The target is an archaeal PIN domain-containing protein: MIVIDTSALCKFLLKEEGWRDVVPYLQPESDVHAVDMLLTETTNVIWKNVRIYGNFGREDGEKLLGALELLVDKGVITIEENQKYLRRAFELSVEGGIAIYDALFIAQAEALHATLVTCDEKQGKIAEKLGVSVVLL

The starting binder is a nanobody of 118 residues: EVQLVESGGGLVQPGGSLRLSCAASGYSLDYDDPGWYRQAPGKGREFVAAISFIGITDYADSVKGRFTISRDNSKNTVYLQMNSLRAEDTAVYYCAAENVVMIGDIYWGQGTQVTVSS

The site is a mostly helical surface on which the target's hydrophobic F12, L14, L26, F56, L64, A67 and L70 lie among the charged K15, R20, D60, K63 and K74. The nanobody meets it with all three of its binding loops, CDR1, CDR2 and CDR3. Residues are numbered sequentially along each chain, without an antibody numbering scheme. All structures and binding outcomes here are computer predictions, not measurements. Each mutant is made from, and compared with, the working design, meaning the best one so far.

The first mutant combines D33G in CDR1, I56L in CDR2 and I103T in CDR3, and predicted binding is greatly reduced. In the starting design, D33 forms a salt bridge with target K15, I56 rests against L14, K15 and F56, and I103 covers F12 and L26. The mutant has no reliably modelled binding position. Losing a charge or some hydrophobic surface could matter, but the three effects cannot be separated.

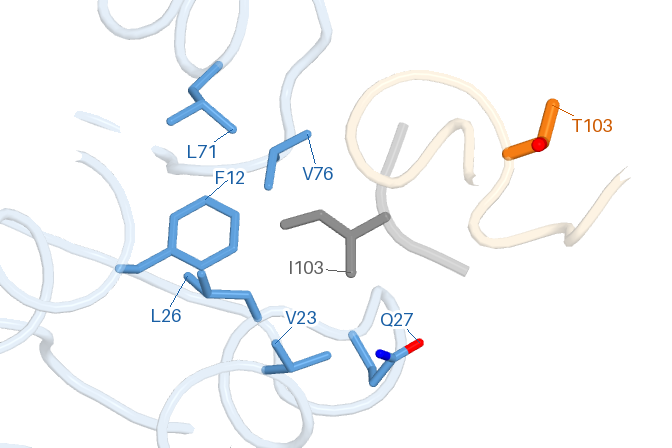
I103T overlaid on the earlier design's pose near target F12 and L26, with the old side chain gray, the new one orange and target residues blue. The close-ups each come from a single predicted structure, whose polar contacts are dashed; the text counts only contacts that most of the models share.

With S52L alone, in CDR2, the modelled interface deteriorates sharply. The small serine lies against target K15, whereas the leucine mutant cannot be placed with confidence. A larger, nonpolar side chain probably fits poorly beside this lysine.

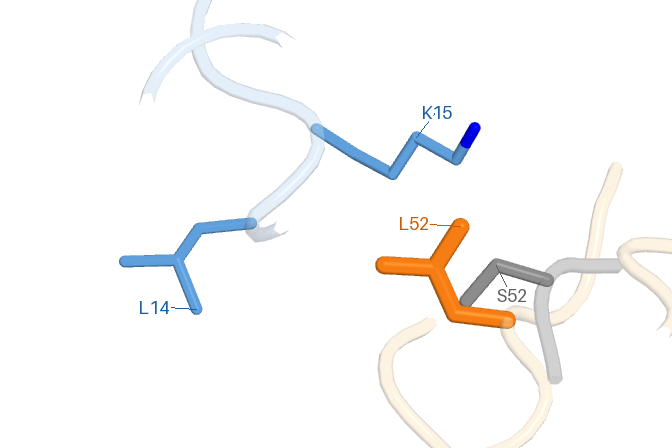
S52L beside target L14 and K15.

The CDR2 pair G55S and I56R leaves predicted binding essentially unchanged. Position 55 makes no lasting contact as either glycine or serine. Arginine at 56 keeps the contact with target F56 but gives up L14 and K15, which suggests that this position has some latitude. Neither substitution is retained.

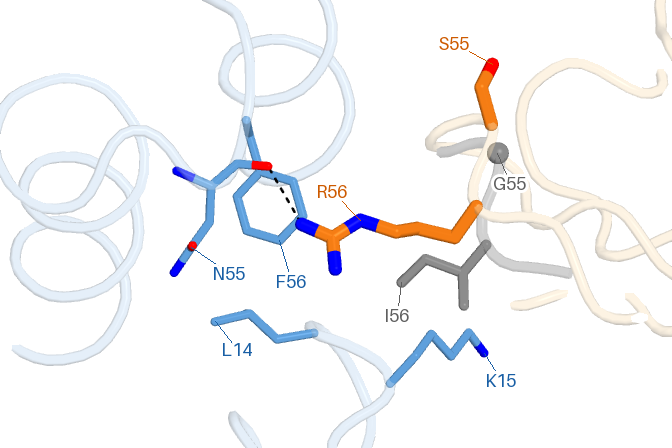
I56R and G55S near target L14, K15, N55 and F56.

F53L, also in CDR2, reduces predicted binding. The phenylalanine ring sits on K63, L64 and A67 of a target helix, and with leucine the binding geometry becomes uncertain. Since both residues are hydrophobic, the ring's breadth and flat shape appear to count.

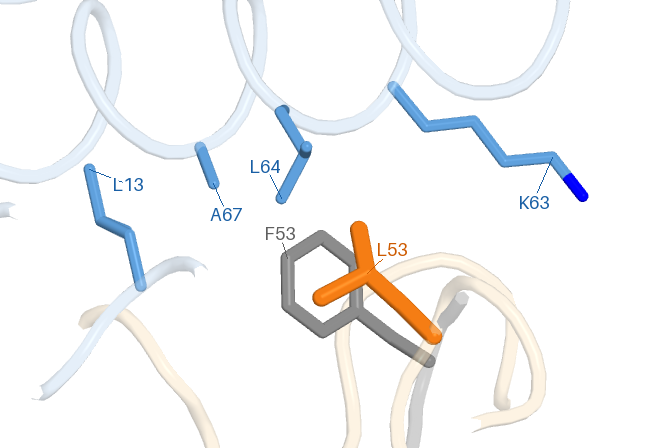
F53L facing target L13, K63, L64 and A67.

When I54K and D58G are made together in CDR2, predicted binding is severely reduced. Binder I54 nestles among target F56, D60 and L64, while D58 pairs with R20. No dependable pose emerges for the mutant. Lysine could in principle pair with D60, but it may pay more for bringing a charge between hydrophobic neighbours. The lost salt bridge is another possible cost.

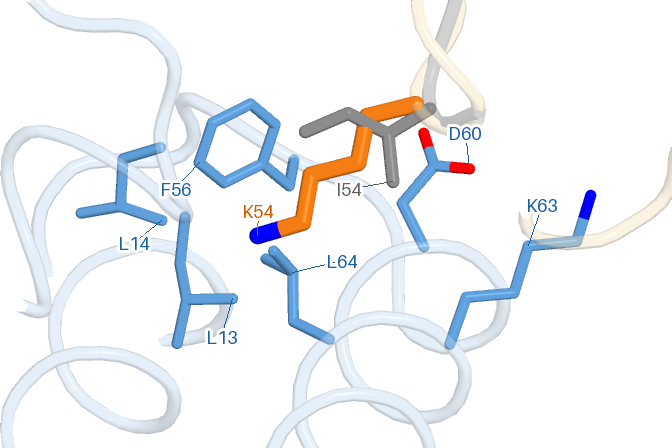
I54K overlaid on the earlier design's pose among target F56, D60, K63 and L64.

V101A and I103P, both in CDR3, improve predicted binding. Alanine still reaches target L70 and K74. Proline preserves the contacts with F12 and L26, and its backbone now forms a hydrogen bond to Q27. The binder's unaltered V100 also comes to rest on target F12 and A67. A smaller residue at 101 and a more constrained backbone at 103 may together let the loop seat more closely. This mutant becomes the working design.

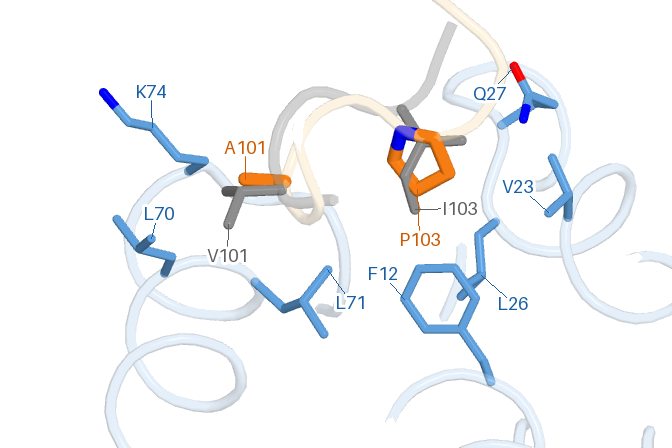
I103P and V101A with target F12, L26, Q27, L70 and K74.

After S52D, predicted binding stays about the same. Aspartate touches target K15 as serine does, with no salt bridge seen. Elsewhere, binder Y31 loses target K63, and binder I56 loses K15 and F56. Set beside the leucine result, this suggests that position 52 accepts a compact polar residue. Serine stays.

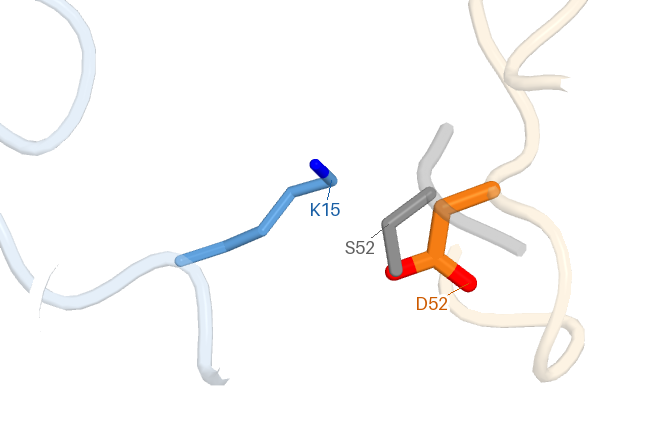
S52D next to target K15.

The consecutive substitutions S52F, F53R and I54L make the modelled interface deteriorate badly. The original residues span target K15, F56 and the helical stretch from D60 to A67, and their replacements yield no trustworthy placement. Bulk at 52 and loss of the ring at 53 both echo earlier setbacks, although the share of each, and of leucine at 54, is unknown.

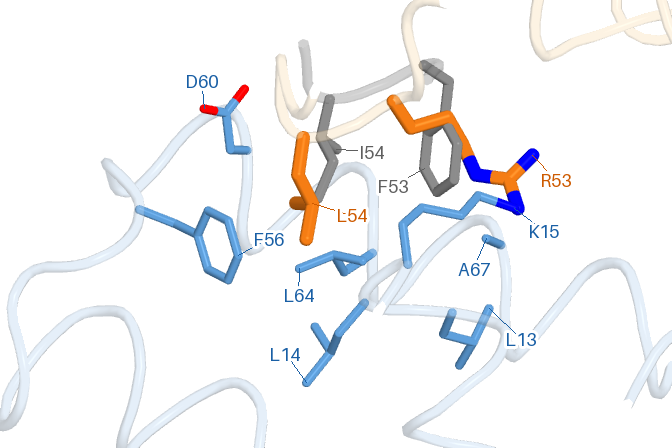
F53R and I54L overlaid on the earlier design's pose near target F56, D60, L64 and A67.

In the CDR1 mutant carrying Y31N and D33N, predicted binding is strongly reduced. Tyrosine lies across target K63, G66, A67 and L70, whereas asparagine at 31 holds none of them. N33 still touches K15, but without the salt bridge. Binder V100 also leaves target F12, and new contacts from binder D58 to W19 and from P103 to L71 do not compensate. Loss of the broad aromatic surface is a plausible cause, though it is not tested alone.

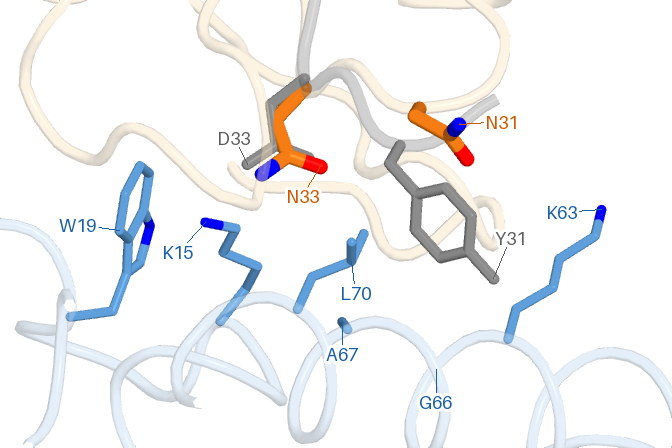
Y31N and D33N with target K15, W19, K63, G66, A67 and L70.

Combining A50G with F53D in CDR2 brings a large reduction in predicted binding. A50 only grazes target R20, so glycine has little contact to lose. Aspartate at 53 gives up L64 and A67 and scarcely reaches K63, while binder Y31 and I56 part from K63 and F56, respectively. A short, charged side chain seems a poor substitute for a ring on this largely nonpolar patch, although the glycine may contribute too.

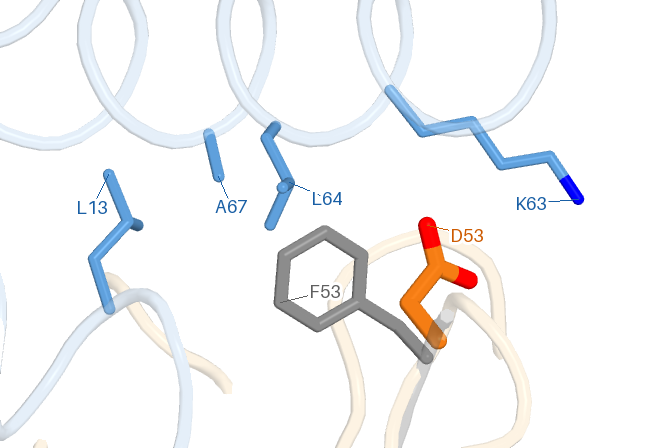
F53D opposite target L13, K63, L64 and A67.

With D58F in CDR2 and I106F in CDR3, the modelled interface improves. By this stage D58 no longer holds its initial salt bridge, or any stable contact, and phenylalanine in its place leans on target K15. F106 just brushes R20, where isoleucine makes no lasting contact. Lysine and arginine have hydrocarbon stems that a ring can cover, which may explain the gain. Both substitutions are carried forward.

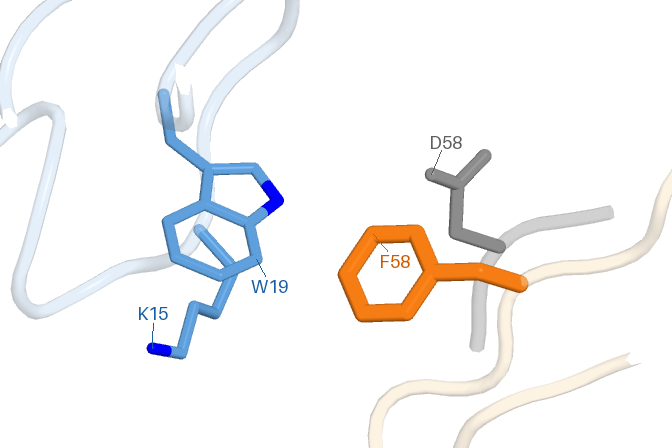
D58F near target K15 and W19.

S52I together with F58Y reduces predicted binding steeply. Isoleucine maintains contact with target K15, but tyrosine meets that lysine only marginally, and binder I56 loses target F56. Extra bulk at 52 may disturb the packing around K15, in keeping with S52L, but an effect of the tyrosine hydroxyl cannot be excluded.

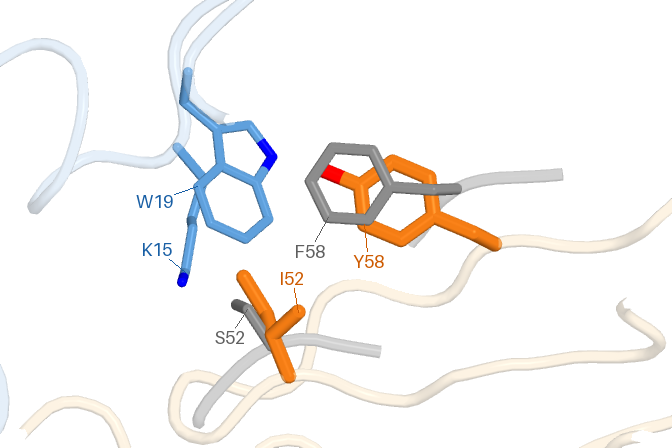
F58Y and S52I beside target K15 and W19.

P34L, in CDR1, improves predicted binding. Neither proline nor leucine steadily touches the target, so the contacts do not explain the result. An indirect effect on loop shape or on the nanobody's internal packing is possible. L34 joins the working design.

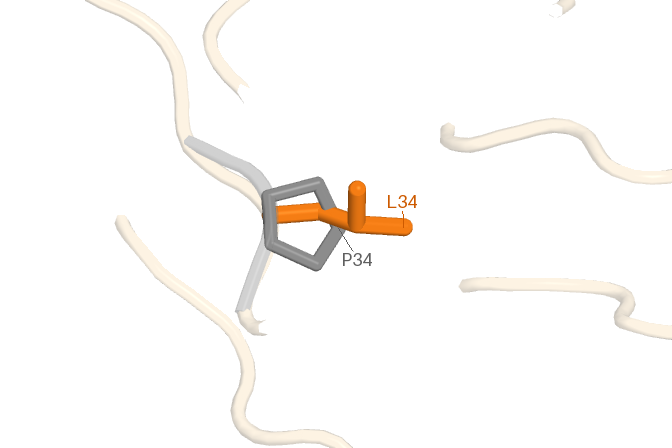
P34L, with no target residue close enough to be drawn.

The next mutant changes each loop, with D33L, I56Q and N99H, and predicted binding is improved. Leucine at 33 exchanges the salt bridge for packing against target K15 and W19, so that charge pair is dispensable in this setting. Glutamine at 56 trades contacts with K15 and F56 for a hydrogen bond to the backbone of L14. Position 99 skims target L70 before and after, while binder A101 loses it. The new packing and the hydrogen bond are both reasonable sources of the gain, and all three substitutions are kept.

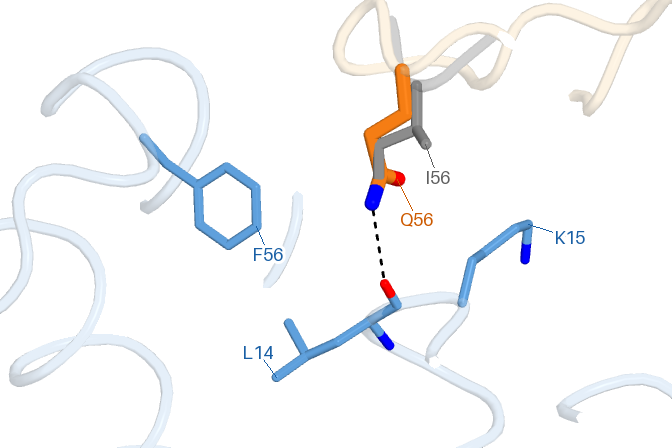
I56Q alongside target L14, K15 and F56.

With Y31I in CDR1 and I54K in CDR2, the modelled interface deteriorates drastically. In the working design, Y31 covers the target helix from K63 to L70, and I54 fits among F56, D60, K63 and L64. The mutant cannot be positioned reliably. This is the second setback involving loss of the tyrosine, and the second involving lysine at 54, but neither change has been isolated.

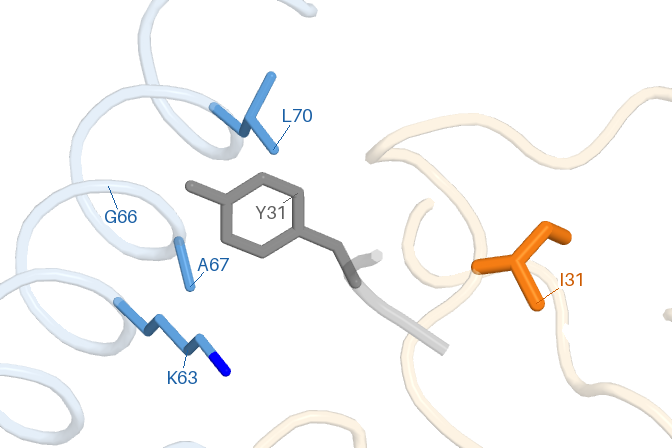
Y31I overlaid on the earlier design's pose against target K63, G66, A67 and L70.

The best design overall carries D33L, P34L, I56Q, D58F, N99H, V101A, I103P and I106F. Its interface is confidently modelled, and its predicted binding is greatly improved over the start.

Its sequence is: EVQLVESGGGLVQPGGSLRLSCAASGYSLDYDLLGWYRQAPGKGREFVAAISFIGQTFYADSVKGRFTISRDNSKNTVYLQMNSLRAEDTAVYYCAAEHVAMPGDFYWGQGTQVTVSS

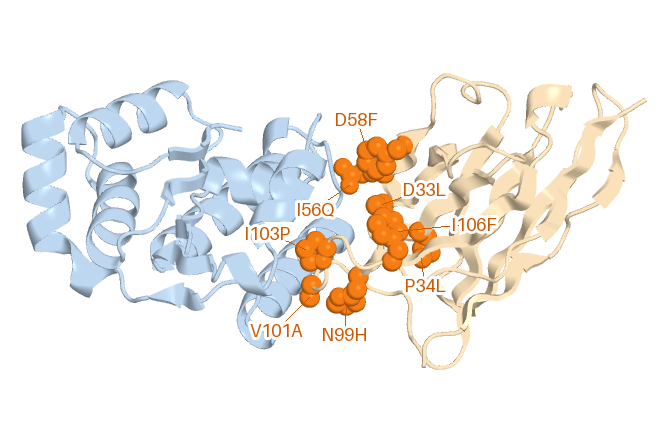
The final complex, with the target pale blue, the binder pale orange and side chains that differ from the start as orange spheres.

For this target, the predictions favor broad, mostly nonpolar coverage of the helix running from D60 to L70. The binder supplies it with aromatic rings at 31 and 53 and isoleucine at 54. The evidence is most direct for F53, where even leucine falls short. Around target K15, they favor a small polar residue at binder position 52, accompanied by the hydrophobic L33 and F58. Position 56 is more permissive and can offer a hydrogen bond to the target backbone. Leucine is preferred to proline at 34, although it makes no steady contact.

In CDR3, the favored arrangement pairs a small A101 with P103, which lies on target F12, V23 and L26 and bonds through its backbone to Q27. Binder V100 adds packing on F12 and A67, and in the final model binder E98 forms a salt bridge with R20. The predictions argue against bulky nonpolar residues at 52 and, on the evidence of combined substitutions, against charges at 53 or 54 and removal of the ring at 31. A charged target residue need not be met by an opposite charge: in the best modelled interface, K15 is held by packing alone.